Antibody mutations against a PemK/MazF family toxin

The target was a type II toxin-antitoxin system PemK/MazF family toxin from the Terrabacteria group.

Target sequence: MSDPIVVGDVVSARFPTQNPQGREQEGIRPALVIGVPQKLGIPRFPLIIVAPMTSDRNQIWAAASPTLYPQLATGEAGLPQNSIILLDQVRAIDSNRIVRYLGSLSSDRYRRIFNSLQTMLLP

Starting antibody Fv, numbered sequentially along each chain: VH: QVQLVQSGAEVKKPGASVKVSCKASGYTLKYRIFEWVRQAPRQGLEWMGEINFHFGSVRLNQKFKDRVTMTRDTSTSTVYMELSSLRSEDTAVYYCARNSEPSPMAYWGQGTLVTVSS VL: DIVMTQTPLSLSVTPGQPASISCRSSQSVESDYGIYYVYWYLHKPGQPPQLLIYEASNRASGVPDRFSGSGSGTDFTLKISRVEAEDVGVYYCMQILTDLRTFGGGTKVEIK

Predicted structure:
Amino acid sequence: MSDPIVVGDVVSARFPTQNPQGREQEGIRPALVIGVPQKLGIPRFPLIIVAPMTSDRNQIWAAASPTLYPQLATGEAGLPQNSIILLDQVRAIDSNRIVRYLGSLSSDRYRRIFNSLQTMLLP
Amino acid sequence: QVQLVQSGAEVKKPGASVKVSCKASGYTLKYRIFEWVRQAPRQGLEWMGEINFHFGSVRLNQKFKDRVTMTRDTSTSTVYMELSSLRSEDTAVYYCARNSEPSPMAYWGQGTLVTVSS
Amino acid sequence: DIVMTQTPLSLSVTPGQPASISCRSSQSVESDYGIYYVYWYLHKPGQPPQLLIYEASNRASGVPDRFSGSGSGTDFTLKISRVEAEDVGVYYCMQILTDLRTFGGGTKVEIK
């Protein structure tokens, strides 16, 4: 079986470097699965839609915008340290970039994050 | 108690192809990644590539990109590695390996000796 | 491509004495998230490789506490506090920070 890949899963994934360089997150880091294209049809490629995370080191910009940068604690969804979800860094990645599965958010936690994504995406 | 059982040893001529199977049993994971690693006589370990068992997506060492194909069969819990255009330097033991939750290559198959000789 | 350079190439140890193996990467193997993606494997004669240490310093399940890993940046060390006869084999470090997984060249440990 196992269980299918679903929104709310947290994986460690390898984010590619950008050329030319920008402010997109790079390197191996946790990421929240927020989209599974198979739910809408037959995808051309095995991609998933994710929001990357960074370590929580009490960054001022995260505290100033907690809805854009939600905080997760060590152990939540299998995270090895306190983490920040970067909702402004949502992107597609190829599934071959997944390094491992860490765990899943509770339904309640995922729904709160989903509400923030909806706010960002609605006209 | 994860077990990876590989197909048996093979002797091939230069220019031929070989396909090694690796059947997994025991504890499974939601995100299963299988790796192929080889070791030539008196040499170190060399990573060849990997396959995501759920998605079927593959990542290959560029050294082998034109000669290696990796596939899986979800119904039999089996992954395959096929190496074409064999050369004498491809003589090696070929291993498959699968991740644990925190670690790549945590469980290894017994190895498959492939001998390439005229 | 990240090159992993191991030293020494071989190591002859009296049983019960410590052993130390070094692995140096050609560039940092630390992610921006702060995790070191370095792994240690032991390849005993006649057996497949087995995982000892994951993410630089964590022992894999079932690995005795005489094995420990440490390091940061580009320099990583595997230590065996008291070498036993069953520890004979070739030890490899490996990194997964880049798309290409790379192993060190190996360190043969034997009993003198």

Every structure and every effect on binding described here was computed, not measured.

Round 1 paired light-chain Tyr33Trp and Gly34Gln in CDR-L1. When they were introduced, predicted binding weakened sharply. Tyr33 had rested against target residues including Pro30, Thr54 and Pro80 and hydrogen-bonded to Gln81 and Ser83, while Gly34 had no stable contact. The variant could not be placed reliably on the target. Added bulk was a plausible cause, but neither mutation could be singled out, and both were dropped.

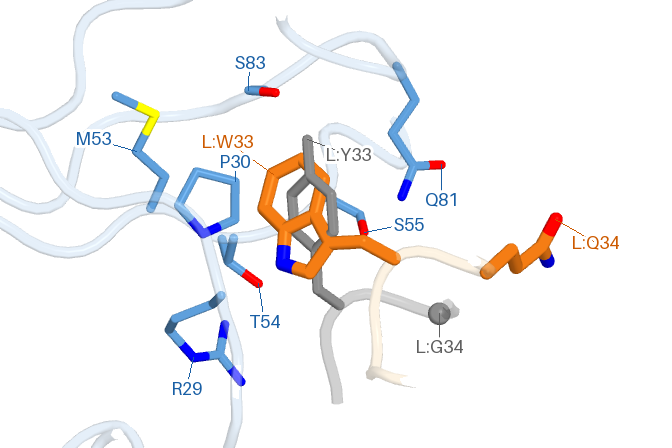
Light-chain Tyr33Trp and Gly34Gln, with old side chains in gray and new ones in orange, near target Pro30, Gln81 and Ser83 in blue. Each close-up shows one of several predicted models, with close polar atoms joined by dashes; only those that persist from model to model count as bonds in the text.

Round 2 tried heavy-chain Tyr31Asn in CDR-H1, and there was reason to expect stronger binding. The tyrosine had lain against target Ile5, Val11, Ile98 and Tyr101 and hydrogen-bonded to Asp9. Asparagine only grazed the target from Ile98 to Tyr101, while heavy-chain His54 shifted from target Ile5 to Pro4. The contacts did not explain the gain, though the large ring may have been an awkward fit. This variant became the parent sequence, the base for further mutations.

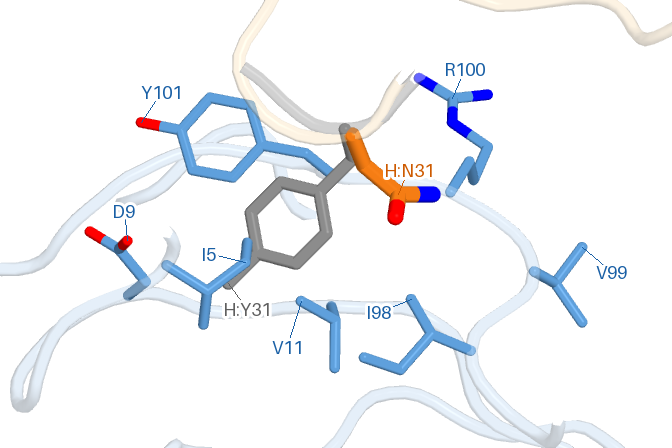
Heavy-chain Tyr31Asn near target Ile5, Asp9, Ile98 and Tyr101.

In round 3, with heavy-chain Val58Leu in CDR-H2, the antibody's hold was predicted to stay about the same. Both residues hydrogen-bonded to target Asn96 through their backbone, which probably made the side chain swap unimportant. The parent sequence kept valine.

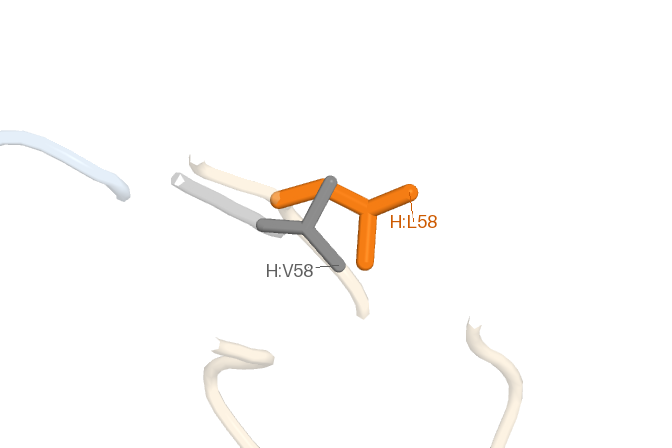
Heavy-chain Val58Leu, with no target residue close enough to draw.

Round 4 combined heavy-chain Lys30Trp and Arg32Gln in CDR-H1. When both entered the parent sequence, modelled binding became far weaker. Lys30 had formed a salt bridge with target Asp9 and leaned on Asp3 and Tyr101, whereas Arg32 had only brushed target Ser2. No dependable bound structure emerged. Removing positive charge beside an acidic patch was a likely cost, although the mutations were not tested separately. Neither was kept.

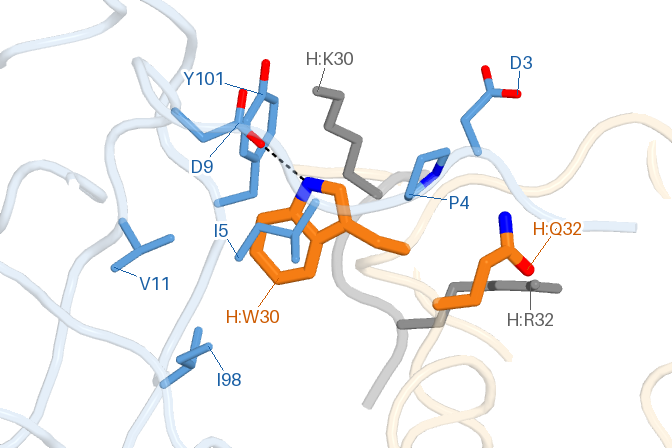
Heavy-chain Lys30Trp and Arg32Gln near target Asp3, Asp9 and Tyr101.

Round 5 tested light-chain Tyr37Pro in CDR-L1, which the calculations suggested would weaken binding. Proline still touched target Ile28, as tyrosine had, but nearby light-chain Tyr33 lost a hydrogen bond to the backbone of target Gln81. Proline restricts the backbone and may have distorted the loop, so tyrosine stayed.

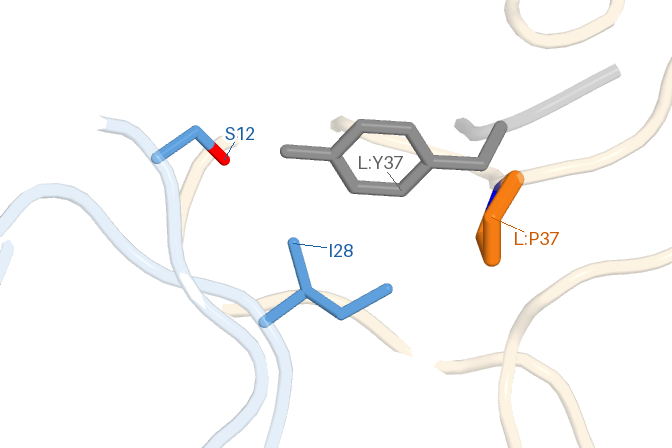
Light-chain Tyr37Pro near target Ser12 and Ile28.

In round 6, with heavy-chain Phe55Met in CDR-H2, the grip was expected to loosen greatly. Phenylalanine had sat on a mostly hydrophobic patch made of target Pro46, Ile48, Ser95 and Ile98, and the methionine variant had no trustworthy placement. Since methionine is also hydrophobic, the patch seemed to favor the shape of a flat, rigid ring. The mutation was discarded.

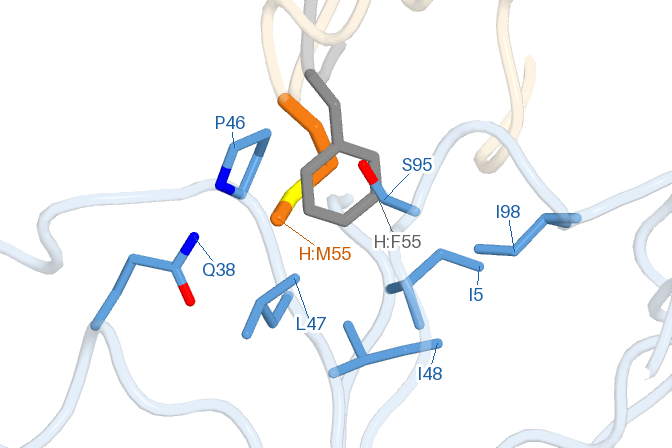
Heavy-chain Phe55Met near target Pro46, Ile48, Ser95 and Ile98.

When round 7 introduced light-chain Tyr33Gln, predicted binding was essentially unchanged. Glutamine gave up the ring's packing against target Arg29, Thr54 and Ser55, but still met Pro30 and Pro80 and hydrogen-bonded to Gln81 and Ser83. An aromatic ring therefore appeared optional if the replacement could reach those polar partners. The parent sequence retained tyrosine.

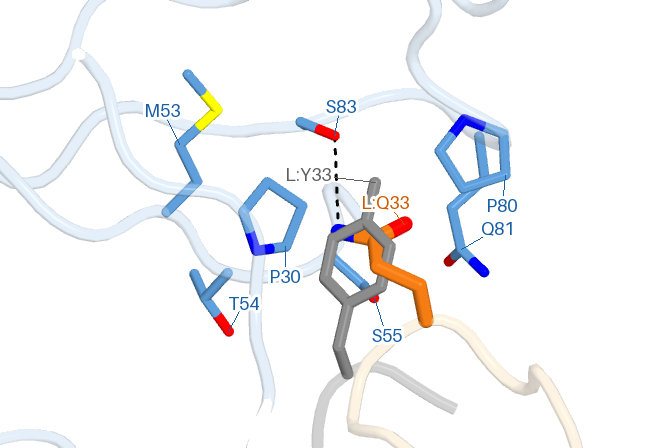
Light-chain Tyr33Gln near target Pro30, Pro80, Gln81 and Ser83.

Round 8 made light-chain Arg101Asn in CDR-L3, and there was reason to expect much stronger binding. The arginine had held a positive charge close to target Arg14, whereas neutral asparagine made only glancing contact with it. Heavy-chain Arg59 also lost its proximity to target Arg97, along with its contacts to Asn96. Relief of charge repulsion was the likeliest explanation, and the mutation joined the parent sequence.

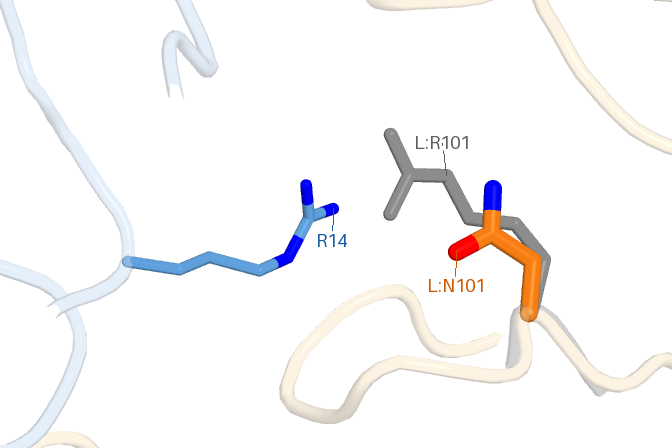
Light-chain Arg101Asn near target Arg14.

In round 9, with heavy-chain Arg59Trp in CDR-H2, the computed hold loosened drastically. Arg59 also lay near target Arg14, but replacing it with tryptophan left no reliable model of the complex. Any benefit from removing the charge may have been outweighed by a bulky ring in polar surroundings. Arginine remained.

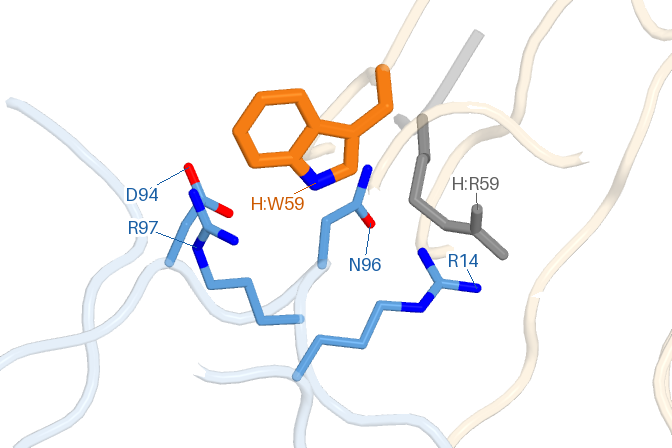
Heavy-chain Arg59Trp near target Arg14, Asp94, Asn96 and Arg97.

Round 10 joined heavy-chain Thr28Phe in CDR-H1 with light-chain Glu55Met in CDR-L2. When they were added, predicted binding fell steeply. Thr28 had hardly reached the target's N-terminus, while Phe28 touched Ser2 there and made backbone hydrogen bonds with Met1 and Asp3. Light-chain Met55 still contacted target Arg100 but could not reproduce glutamate's salt bridge. That loss may have outweighed new contacts with a probably flexible terminus, though either mutation could have been responsible. Both were set aside.

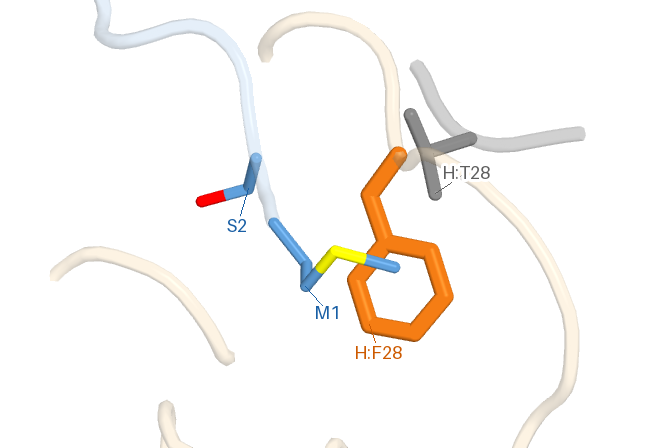
Heavy-chain Thr28Phe near target Met1 and Ser2.

Round 11 tried light-chain Thr98Gln in CDR-L3, which was predicted to make binding neither stronger nor weaker. The hydrogen bond to target Arg14 came from this residue's backbone and survived the swap, consistent with a minor role for the side chain. Threonine stayed.

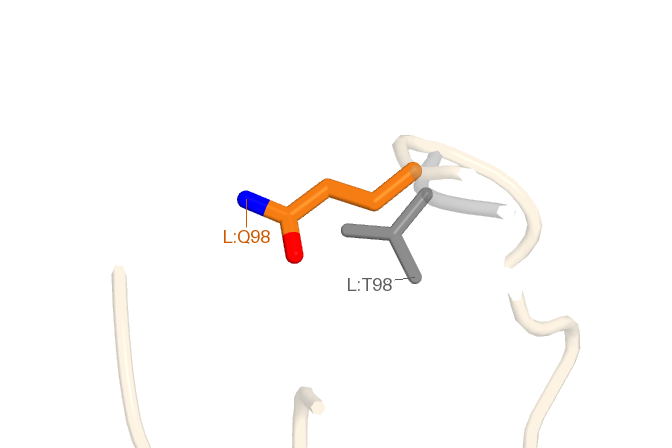
Light-chain Thr98Gln, with no target residue near enough to show.

In round 12, with light-chain Ser31Leu in CDR-L1, the hold was expected to loosen. Serine had both touched target Ile28 and hydrogen-bonded to its backbone. Leucine, lacking a hydroxyl, kept only the packing, and light-chain Tyr33 lost contacts with target Arg29 and Ser55. A small polar residue seemed to suit this spot better, and the parent sequence was left as it was.

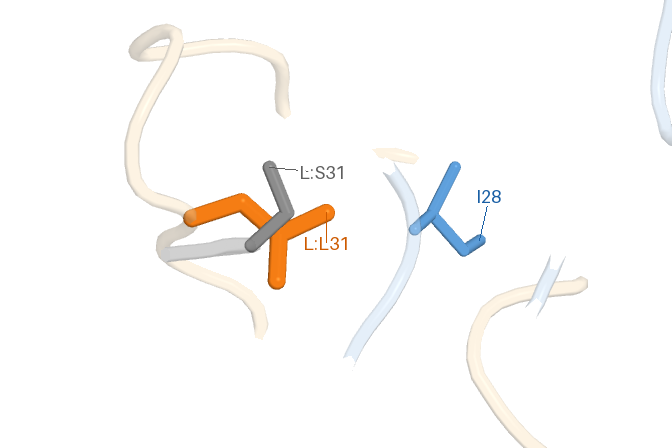
Light-chain Ser31Leu near target Ile28.

Round 13 combined heavy-chain Asn31Val with light-chain Leu97Trp in CDR-L3. When both were introduced, predicted binding improved. Valine settled against target Ile98, Arg100 and Tyr101, which asparagine had only skimmed. Tryptophan kept leucine's contact with target Ile28 and extended to Gly27, although light-chain Ser31 lost its contacts with Ile28. Better nonpolar packing at either site could have explained the gain, and the two mutations entered the parent sequence together.

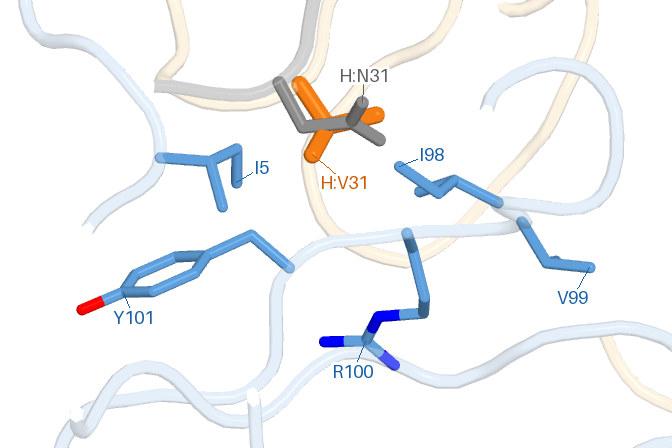
Heavy-chain Asn31Val near target Ile98, Arg100 and Tyr101.

Round 14 tested heavy-chain Glu50Asp in CDR-H2, and there was reason to expect little change in binding. Glutamate had made marginal contact with target Arg14 and Asn96, and the shorter aspartate made no lasting contact. With the charge preserved, there was apparently little to lose. Glutamate was retained.

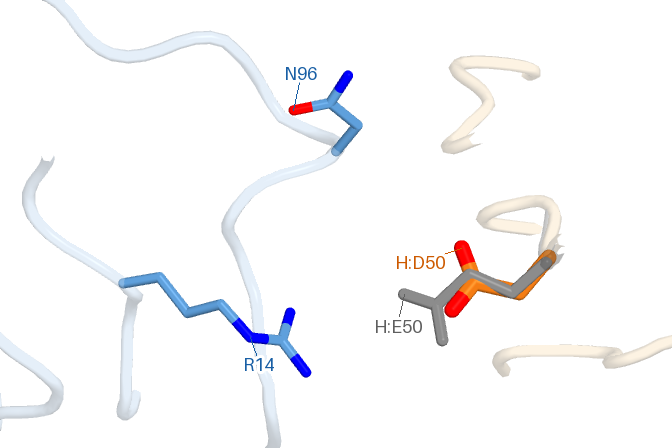
Heavy-chain Glu50Asp near target Arg14 and Asn96.

In round 15, with heavy-chain Ser57Tyr in CDR-H2, the modelled grip became far looser. Serine had hydrogen-bonded to Ser95 and the backbone of Asn96 in a helical stretch of the target. Tyrosine touched both but bonded to neither, and heavy-chain Phe55 came away from target Ile48 and Ile98. The large ring probably pushed the loop off its hydrophobic patch, and the mutation was dropped.

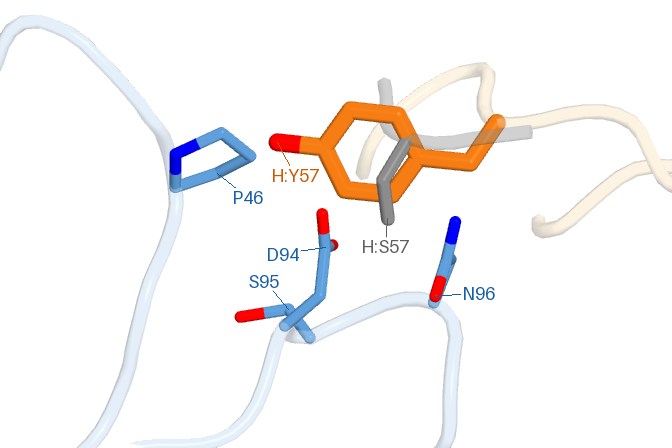
Heavy-chain Ser57Tyr near target Pro46, Ser95 and Asn96.

When round 16 introduced light-chain Asp32Glu in CDR-L1, predicted binding stayed about level. Glutamate preserved the salt bridge with target Arg29, traded a backbone hydrogen bond to Arg57 for a salt bridge, and hydrogen-bonded to Thr54. Why the added contacts brought no benefit was unclear, and aspartate stayed.

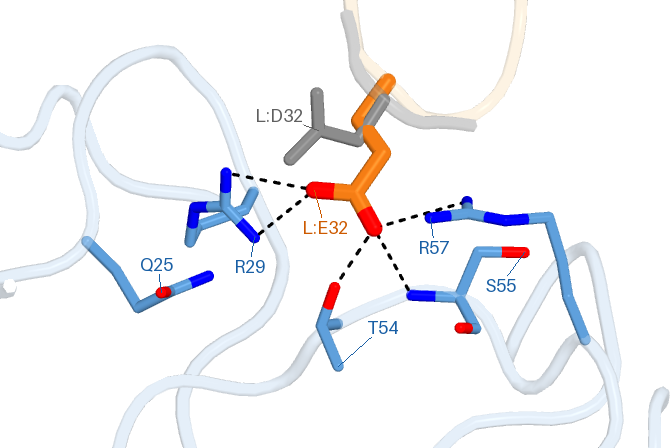
Light-chain Asp32Glu near target Arg29, Thr54 and Arg57.

The best design overall was the parent sequence from round 13, predicted to bind far better than the start. It differed from the start by heavy-chain Tyr31Val and light-chain Leu97Trp and Arg101Asn.

Final sequence: VH: QVQLVQSGAEVKKPGASVKVSCKASGYTLKVRIFEWVRQAPRQGLEWMGEINFHFGSVRLNQKFKDRVTMTRDTSTSTVYMELSSLRSEDTAVYYCARNSEPSPMAYWGQGTLVTVSS VL: DIVMTQTPLSLSVTPGQPASISCRSSQSVESDYGIYYVYWYLHKPGQPPQLLIYEASNRASGVPDRFSGSGSGTDFTLKISRVEAEDVGVYYCMQIWTDLNTFGGGTKVEIK

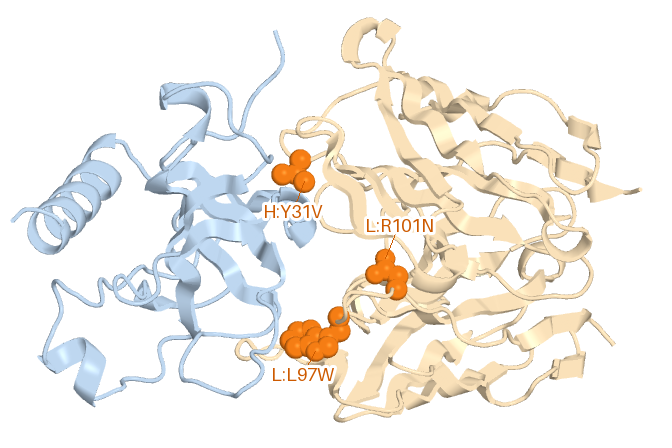
The whole final complex, with the target in pale blue, the antibody in pale orange and side chains that differ from the start as orange spheres.

On the heavy chain, the predictions favored an aromatic Phe55 on the patch around target Ile48 and Ile98, with a small, hydrogen-bonding Ser57 beside target Ser95 and Asn96. They also supported a positive Lys30 facing target Asp3 and Asp9, though it was only changed as part of a pair, and a compact residue in place of tyrosine at heavy-chain position 31.

On the light chain, the clearest preference was for neutral asparagine over arginine at position 101, next to target Arg14. The favored designs had an acid at light-chain position 32 for target Arg29, and tyrosine or glutamine at light-chain position 33 for target Gln81 and Ser83. The best one covered target Ile28 with light-chain Tyr37 and Trp97, although the tryptophan was never tested alone.

The predictions argued against bulky rings at heavy-chain positions 57 and 59, proline at light-chain position 37 and leucine at light-chain position 31. Extra contacts alone did not reliably improve predicted binding, which seemed to depend more on matching the size and charge of each side chain to its part of the target.